The binder covered a patch on a cadherin domain of human protocadherin gamma-C4, made up of neighbouring strands, the loops beside them and the edge of a short helix. The patch mixed small and aliphatic side chains with polar and basic ones. The binder was a nanobody, numbered here sequentially along its chain rather than by an antibody scheme.

Target sequence: QQSSYRISVLESAPAGMVLIQLNASDPDLGPSGNVTFYFSGHTPDRVRNLFSLHPTTGKLTLLGPLDFESENYYEFDVRARDGGSPAMEQHCSLRVDLLDVNDNAPYI

Starting nanobody: QVQLVESGGGLVQAGGSLRLSCAASGRTDSIEIMGWFRQAPGKERESVAAIVTYDGNTHYADSVKGRFTISRDNSKNTVYLQMNSLKPEDTAVYYCAALDDDYFDSGLGYQYWGQGTQVTVSS

Modelled complex:
Amino acid sequence: QQSSYRISVLESAPAGMVLIQLNASDPDLGPSGNVTFYFSGHTPDRVRNLFSLHPTTGKLTLLGPLDFESENYYEFDVRARDGGSPAMEQHCSLRVDLLDVNDNAPYI
Amino acid sequence: QVQLVESGGGLVQAGGSLRLSCAASGRTDSIEIMGWFRQAPGKERESVAAIVTYDGNTHYADSVKGRFTISRDNSKNTVYLQMNSLKPEDTAVYYCAALDDDYFDSGLGYQYWGQGTQVTVSS
């Protein structure tokens, strides 16, 4: 069963920031347990080189600076596999939208 | 606790090469990402390169792509930055940094930092 995540990130986000944590309590990923997260095999190198996906915690971490003028979103698939016999595997789509730093209002 | 020690900095002529090393010690088994940053005088510290310890994926700043290579040794406790075709604008203090995700959720980025090593590229 497929699920999806969509997040917005300021282009000023620092390298090393955790953008989102996928986990077993998330209804889009199914039940908790021995779940391993990884990028789907056709994930572009650009995505693999900018984001890290931790296999057991499900944290998606930014590896380098974002540049809104170069890209204003990234879209890619991840997979979650349990430790069953046979192992069950699901995938989900992630979309990371970049926000321009100048979109912030000084009030409210 | 993790300690990071950089080495390999120095003075080099433009077009030359240097190799920086960063040795990690202490509780290193939960380090998931190691990276290099640099800070030139009067500028903000910037990301240079990163390597993910559990799958080997790498990241490079656009200004260094094709010239710098980050790598790890087989022990996985030392990372290197091979810097080729150096330019005067590469002059900076280079810092090693590490991200440990097992104990803290850090929205502020890397948790551990070395003391820095100076790289000076003369024209």

All structures and outcomes were computed, not measured, with effects on binding inferred from how the modelled interfaces were rated. Each step mutated the parent, meaning the best design up to that point, and was compared with it.

Step 1 changed Gly109 to Tyr in CDR3, where the glycine had grazed the target's Ala15, Gly16 and Met17. The mutation was predicted to destabilize the complex. The variant could not be placed reliably, so its contacts were unknown, but a ring may have been too bulky so near the target's loop.

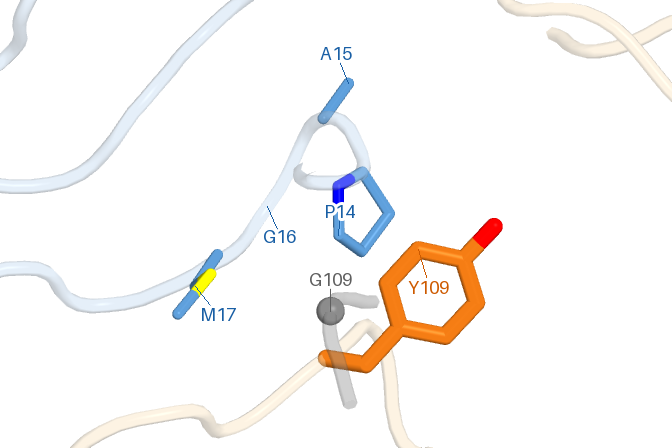
Gly109 to Tyr beside target Pro14 to Met17, with the old side chain gray, the new one orange and target residues blue. Throughout, dashed lines are the polar contacts of just the one model drawn; the text counts only contacts that most of the models share.

Step 2 combined Ile33 to Met in CDR1 with Asp101 to Tyr and Tyr110 to Glu in CDR3. On the target, Ile33 had rested against Thr61 and Leu63, Asp101 had made a salt bridge and a backbone hydrogen bond with Lys59, and Tyr110 had covered Ala15 and Gly16. Strong destabilization was predicted, with no dependable binding geometry. Losing a charge pair and putting a carboxylate against a nonpolar spot could both have contributed.

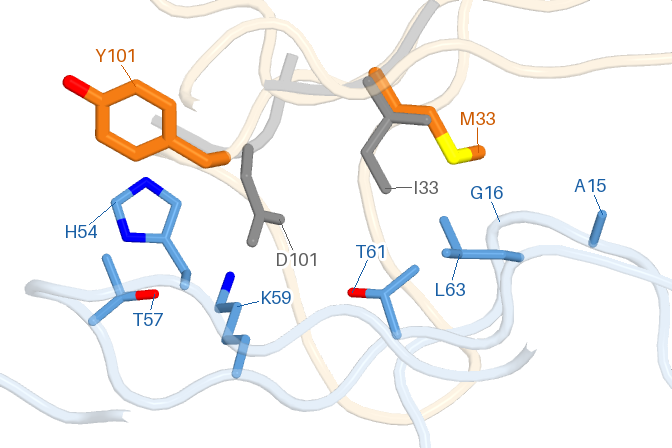
Asp101 to Tyr and Ile33 to Met, with target Lys59, Thr61 and Leu63.

In step 3, Val52 to Gln replaced a CDR2 residue that had leaned on the target's Leu63. This was predicted to destabilize the complex, and the pose became uncertain. A longer, polar side chain probably suited the leucine less well than compact valine.

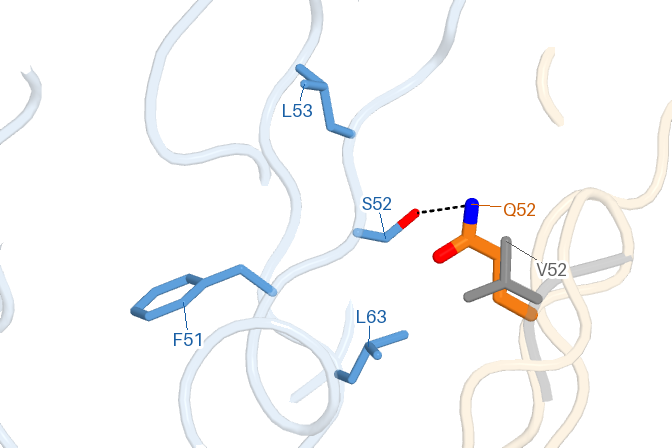
Val52 to Gln near target Phe51, Ser52, Leu53 and Leu63.

Step 4 made Val52 to Leu, Asp101 to Pro and Gly109 to Tyr, altering the residues that met the target's Leu63, Lys59 and Ala15 loop, respectively. The complex was predicted to be much less stable, and no trustworthy pose emerged. Tyr109 had already been unfavorable alone, and proline would have removed the charge at 101 while constraining CDR3.

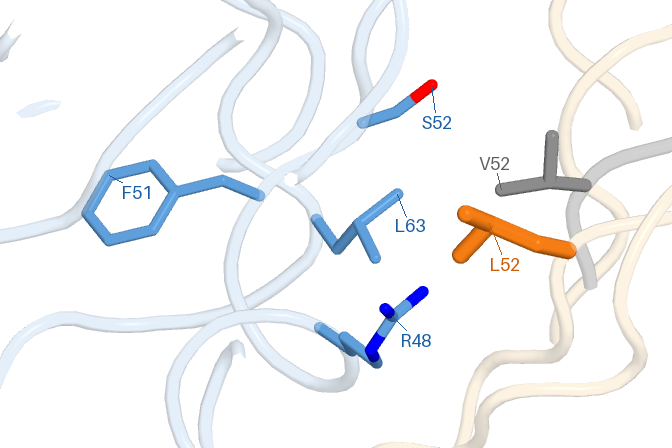
Val52 to Leu with target Arg48, Phe51, Ser52 and Leu63.

Step 5 brought together Ile33 to Ala, Asn57 to Tyr in CDR2 and Gly107 to Phe in CDR3. Ile33 had lain on the target's Thr61 and Leu63, while Asn57 had only brushed its Arg48, and Gly107 its Pro14 and Met17. The set was predicted to destabilize the complex severely, leaving the binder's position unresolved. Lost packing at 33 or crowding by either ring could have been responsible.

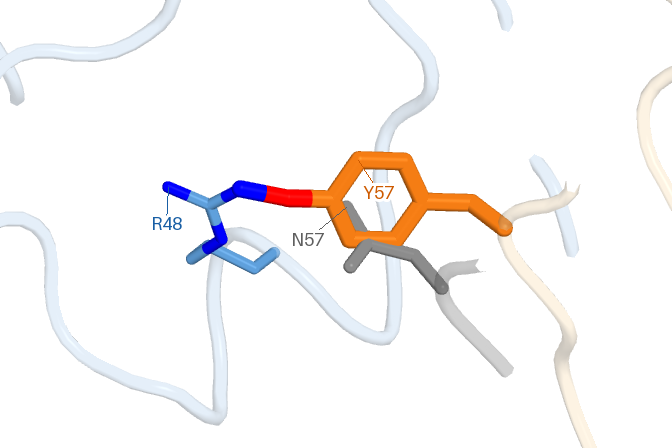
Asn57 to Tyr next to target Arg48.

Step 6 introduced Ile33 to Leu, along with Tyr54 to Thr and Thr58 to Ile in CDR2. Ile33 had contacted the target's Thr61 and Leu63, and Thr58 had skimmed its Asn49. Tyr54 had hydrogen-bonded to the target's Ser52 and lain across its Leu53, His54 and Pro55. Destabilization was predicted, without a reliable model of the interface. Threonine was probably too short to replace the ring, though its effect was not isolated.

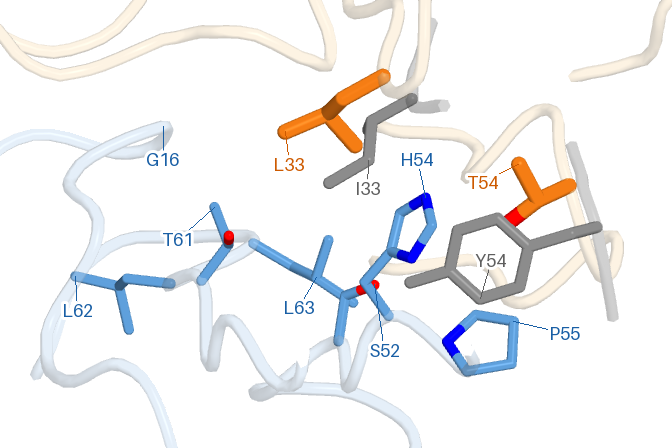
Tyr54 to Thr and Ile33 to Leu, with target Ser52, His54, Pro55, Thr61 and Leu63.

In step 7, Val52 to Leu was joined by Leu99 to Met and Phe104 to Met in CDR3. Val52 had sat against the target's Leu63, whereas Leu99 had lightly touched its Gly16 and Thr61, and Phe104 its Lys59. Together they were predicted to destabilize the complex greatly, and the docking was uncertain. All stayed hydrophobic, so shape may have been the problem, but the contacts did not settle it.

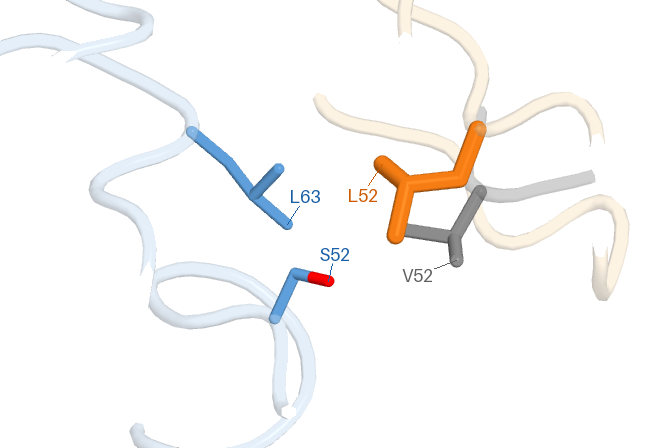
Val52 to Leu beside target Ser52 and Leu63.

Step 8 paired Tyr54 to Asp with Tyr110 to Trp. The former tyrosine had spanned the target's Ser52 to Pro55, and the latter had covered its Ala15 and Gly16. A large loss of stability was predicted, with no credible placement of the binder. Aspartate offered little packing surface, and tryptophan may have been oversized.

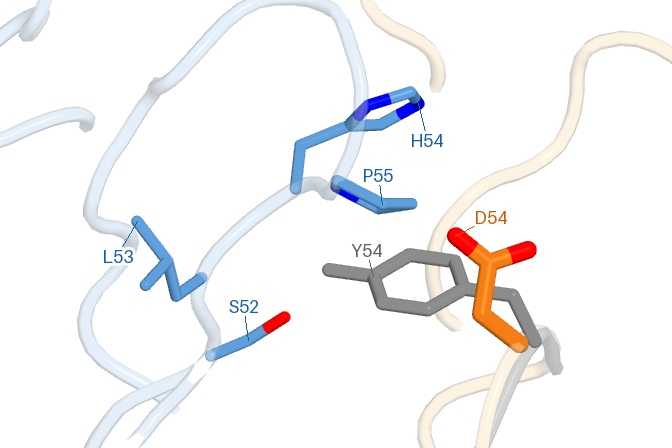
Tyr54 to Asp, laid onto the parent's pose, with target Ser52, Leu53, His54 and Pro55.

Step 9 made only Tyr110 to Leu, at the contact with the target's Ala15 and Gly16. It was predicted to destabilize the complex, and the pose was ill-defined. Such small residues leave backbone exposed, which a flat ring probably covered better than a branched chain.

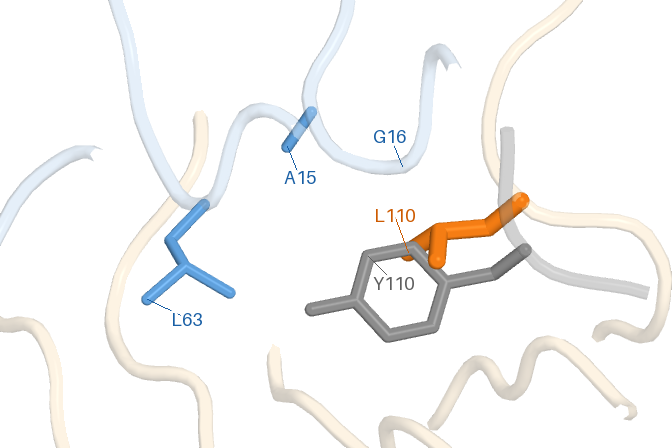
Tyr110 to Leu near target Ala15, Gly16 and Leu63.

Step 10 changed Asp101 to Asn, Gly107 to His and Gly109 to Phe. The aspartate had paired with the target's Lys59, and the glycines had skirted its loop from Pro14 to Met17. The variant was predicted to form a less stable complex and had no settled geometry. A ring at 109 may again have crowded the loop, although the other mutations could also have mattered. The starting design remained the parent.

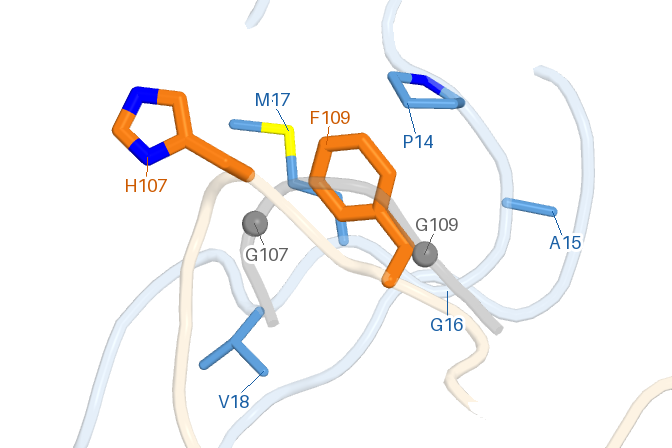
Gly109 to Phe and Gly107 to His along target Pro14 to Val18.

Step 11 made Asn57 to Gln, where the asparagine had just reached the target's Arg48. This was predicted to stabilize the complex, and the variant became the parent. Gln57 hydrogen-bonded to the backbone of the target's Arg48 and Phe51 and lay against its Leu63. The extra methylene apparently brought the amide within range of the main chain. The gain came even though the binder's Asp101 lost its salt bridge to the target's Lys59.

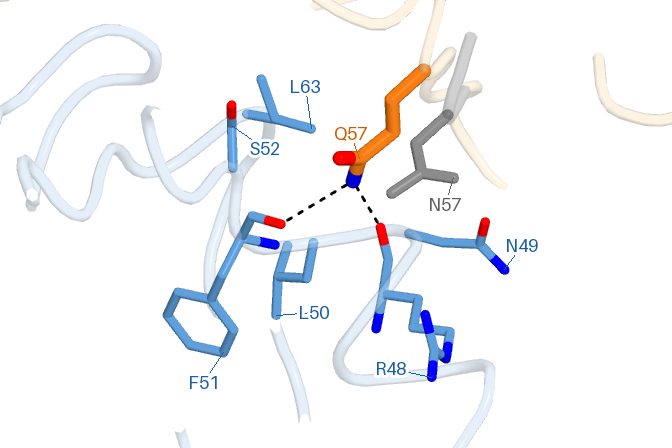
Asn57 to Gln with target Arg48, Phe51 and Leu63.

Step 12 combined Tyr54 to Ser with Ser106 to Trp in CDR3. Tyr54 had engaged the target's Ser52 to Pro55, while Ser106 had made glancing contact with its Met17 and Val18. The pair was predicted to destabilize the complex heavily, and no firm pose was found. Shrinking residue 54 was again a plausible cause, as was the bulk at 106.

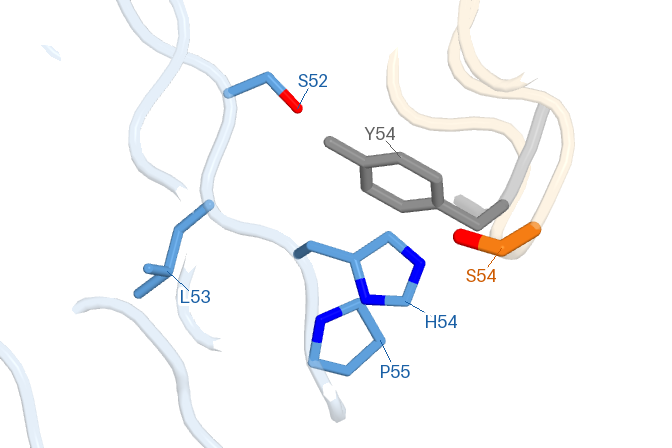
Tyr54 to Ser facing target Ser52, Leu53, His54 and Pro55.

Step 13 changed His59 to Trp in CDR2. The histidine had hydrogen-bonded to the backbone of the target's Asn49 and rested on its Leu63 and Gly64. The mutation was predicted to stabilize the complex and was carried forward. Trp59 gave up the hydrogen bond but extended the packing to the target's Pro65, and the binder's Leu99 settled onto the target's Gly16. Broader nonpolar cover seemingly outweighed the polar contact.

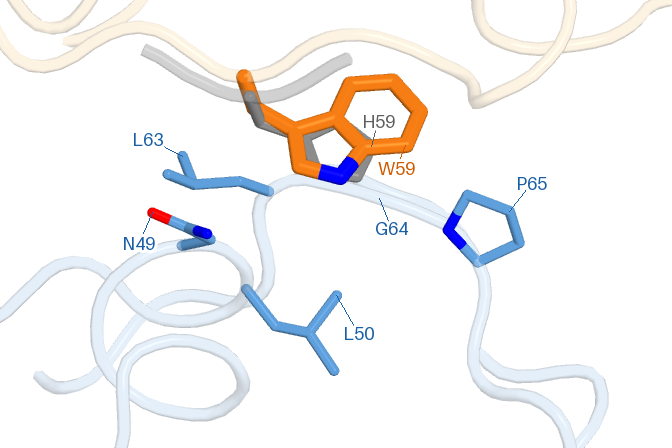
His59 to Trp with target Asn49, Leu63, Gly64 and Pro65.

Step 14 made Gln57 to Ile, replacing the amide that bonded to the backbone of the target's Arg48 and Phe51. The predicted result was a far less stable complex. Ile57 only grazed the target's Arg48 and Leu63. Having no polar group, it could not keep those hydrogen bonds, which suggested that the site needed both reach and polarity.

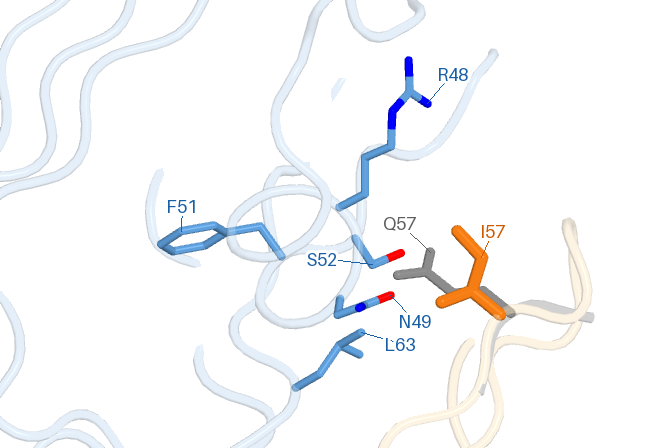
Gln57 to Ile with target Arg48, Phe51 and Leu63.

Step 15 made Trp59 to His, plus Ser106 to Pro and Leu108 to Gly in CDR3. Trp59 had covered the target's Leu63, Gly64 and Pro65, Ser106 had no consistent contact, and Leu108 had brushed the target's Pro14. These mutations were predicted to destabilize the complex sharply. His59 regained its bond to the target's Asn49 backbone but lost Pro65, and Tyr54 gained a bond to the target's His54 backbone. Pro106 and Gly108 made only faint contacts. Losing the indole probably explained part of the drop, and altered CDR3 flexibility perhaps the rest.

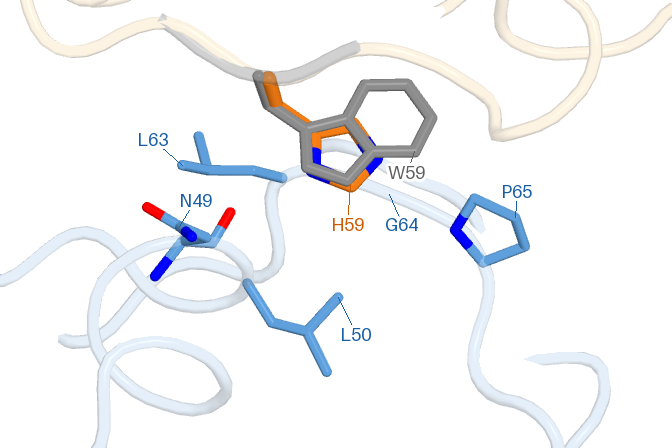
Trp59 to His with target Asn49, Leu63, Gly64 and Pro65.

Step 16 paired Leu99 to Ile with Leu108 to Gln. Leu99 had rested on the target's Gly16, and Leu108 had been at the fringe of its Pro14. The pair was predicted to stabilize the complex, and both mutations entered the parent. The new residues made the same contacts as the old, so the interface did not explain the gain.

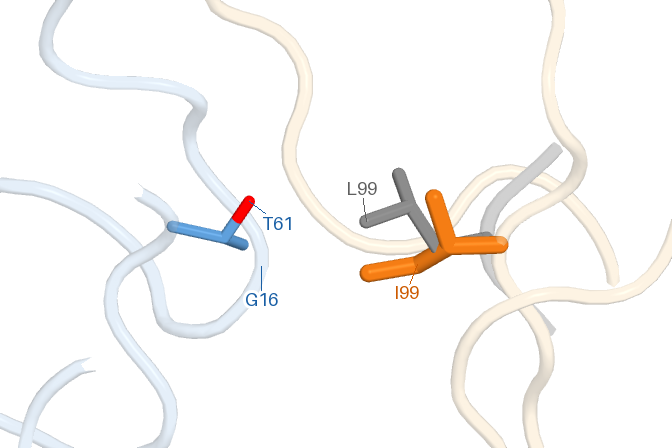
Leu99 to Ile near target Gly16 and Thr61.

Step 17 made Tyr54 to Asn, Gln57 to Tyr and Trp59 to Ser. On the target, these residues had respectively engaged Ser52, His54 and Pro55, the backbone of Arg48 and Phe51, and Leu63 to Pro65. Severe destabilization was predicted, and the binder could not be positioned with confidence. Much of CDR2's packing and hydrogen bonding was probably removed at once.

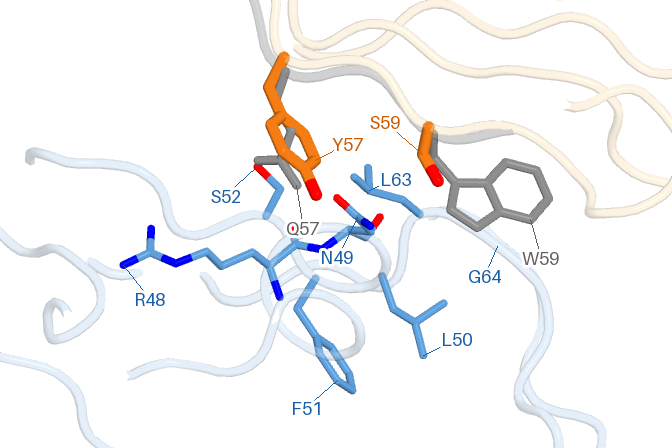
Trp59 to Ser and Gln57 to Tyr, laid onto the parent's pose, with target Arg48, Phe51, Leu63 and Gly64.

Step 18 changed Tyr103 to His, Phe104 to Tyr and Asp105 to Val, a CDR3 stretch with no lasting target contact in the parent. The combination was predicted to stabilize the complex and was kept. His103 hydrogen-bonded to the backbone of the target's Gly16, packed against its Val18 and made a backbone hydrogen bond with its Lys59. Val105 lay on the target's Val18 and Ile20, while Tyr104 only skimmed Val18. The loop seemed to have engaged a hydrophobic patch poorly suited to aspartate, though no single mutation could be credited.

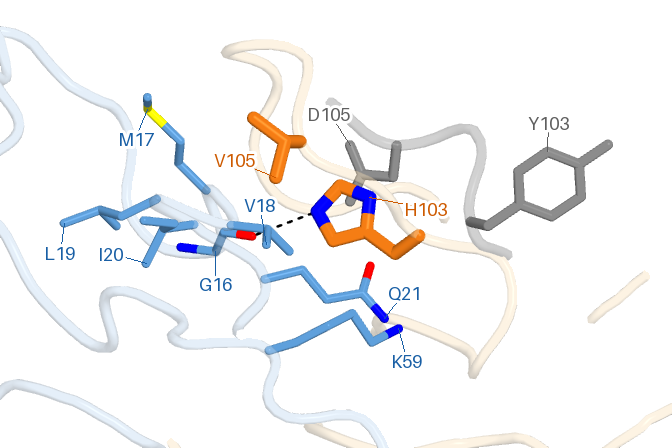
Tyr103 to His and Asp105 to Val, with target Gly16, Val18, Ile20 and Lys59.

The design from step 18 was the best overall. Its interface was modelled with confidence, and its complex was predicted to be far more stable than the starting one. It carried Gln57, Trp59, Ile99, His103, Tyr104, Val105 and Gln108.

Final nanobody: QVQLVESGGGLVQAGGSLRLSCAASGRTDSIEIMGWFRQAPGKERESVAAIVTYDGQTWYADSVKGRFTISRDNSKNTVYLQMNSLKPEDTAVYYCAAIDDDHYVSGQGYQYWGQGTQVTVSS

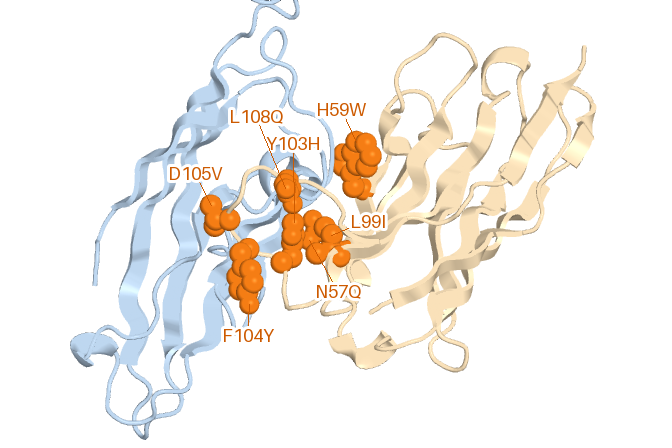
The whole final complex, with the target pale blue, the binder pale orange and side chains that differ from the start as orange spheres.

Overall, the predictions favored a binder that surrounded the target's Leu63, using Ile33, compact Val52 and a broad aromatic at 59 that also reached the target's Pro65. Position 57 was best served by a long amide able to bond to the target backbone at Arg48 and Phe51. Single mutations supported Gln57, Trp59 and Val52, as well as Tyr110 over the target's Ala15 and Gly16. Tyr54, lying across the target's Ser52 to Pro55, also appeared important, although it was only ever replaced alongside other residues.

In CDR3, the predictions favored His103 and nonpolar Val105 by the target's Val18 and Ile20, as part of a joint change. The binder's Phe37 and Ile99 added packing on the target's Ala15 and Gly16. The target's Lys59 ended up salt-bridged to the binder's Glu32, with Asp101 keeping a backbone hydrogen bond. The changes to avoid, by these predictions, were rings in place of Gly109, smaller residues at 54, longer ones at 52, an aliphatic residue at 57 or 110, and the simultaneous replacement of several established contacts.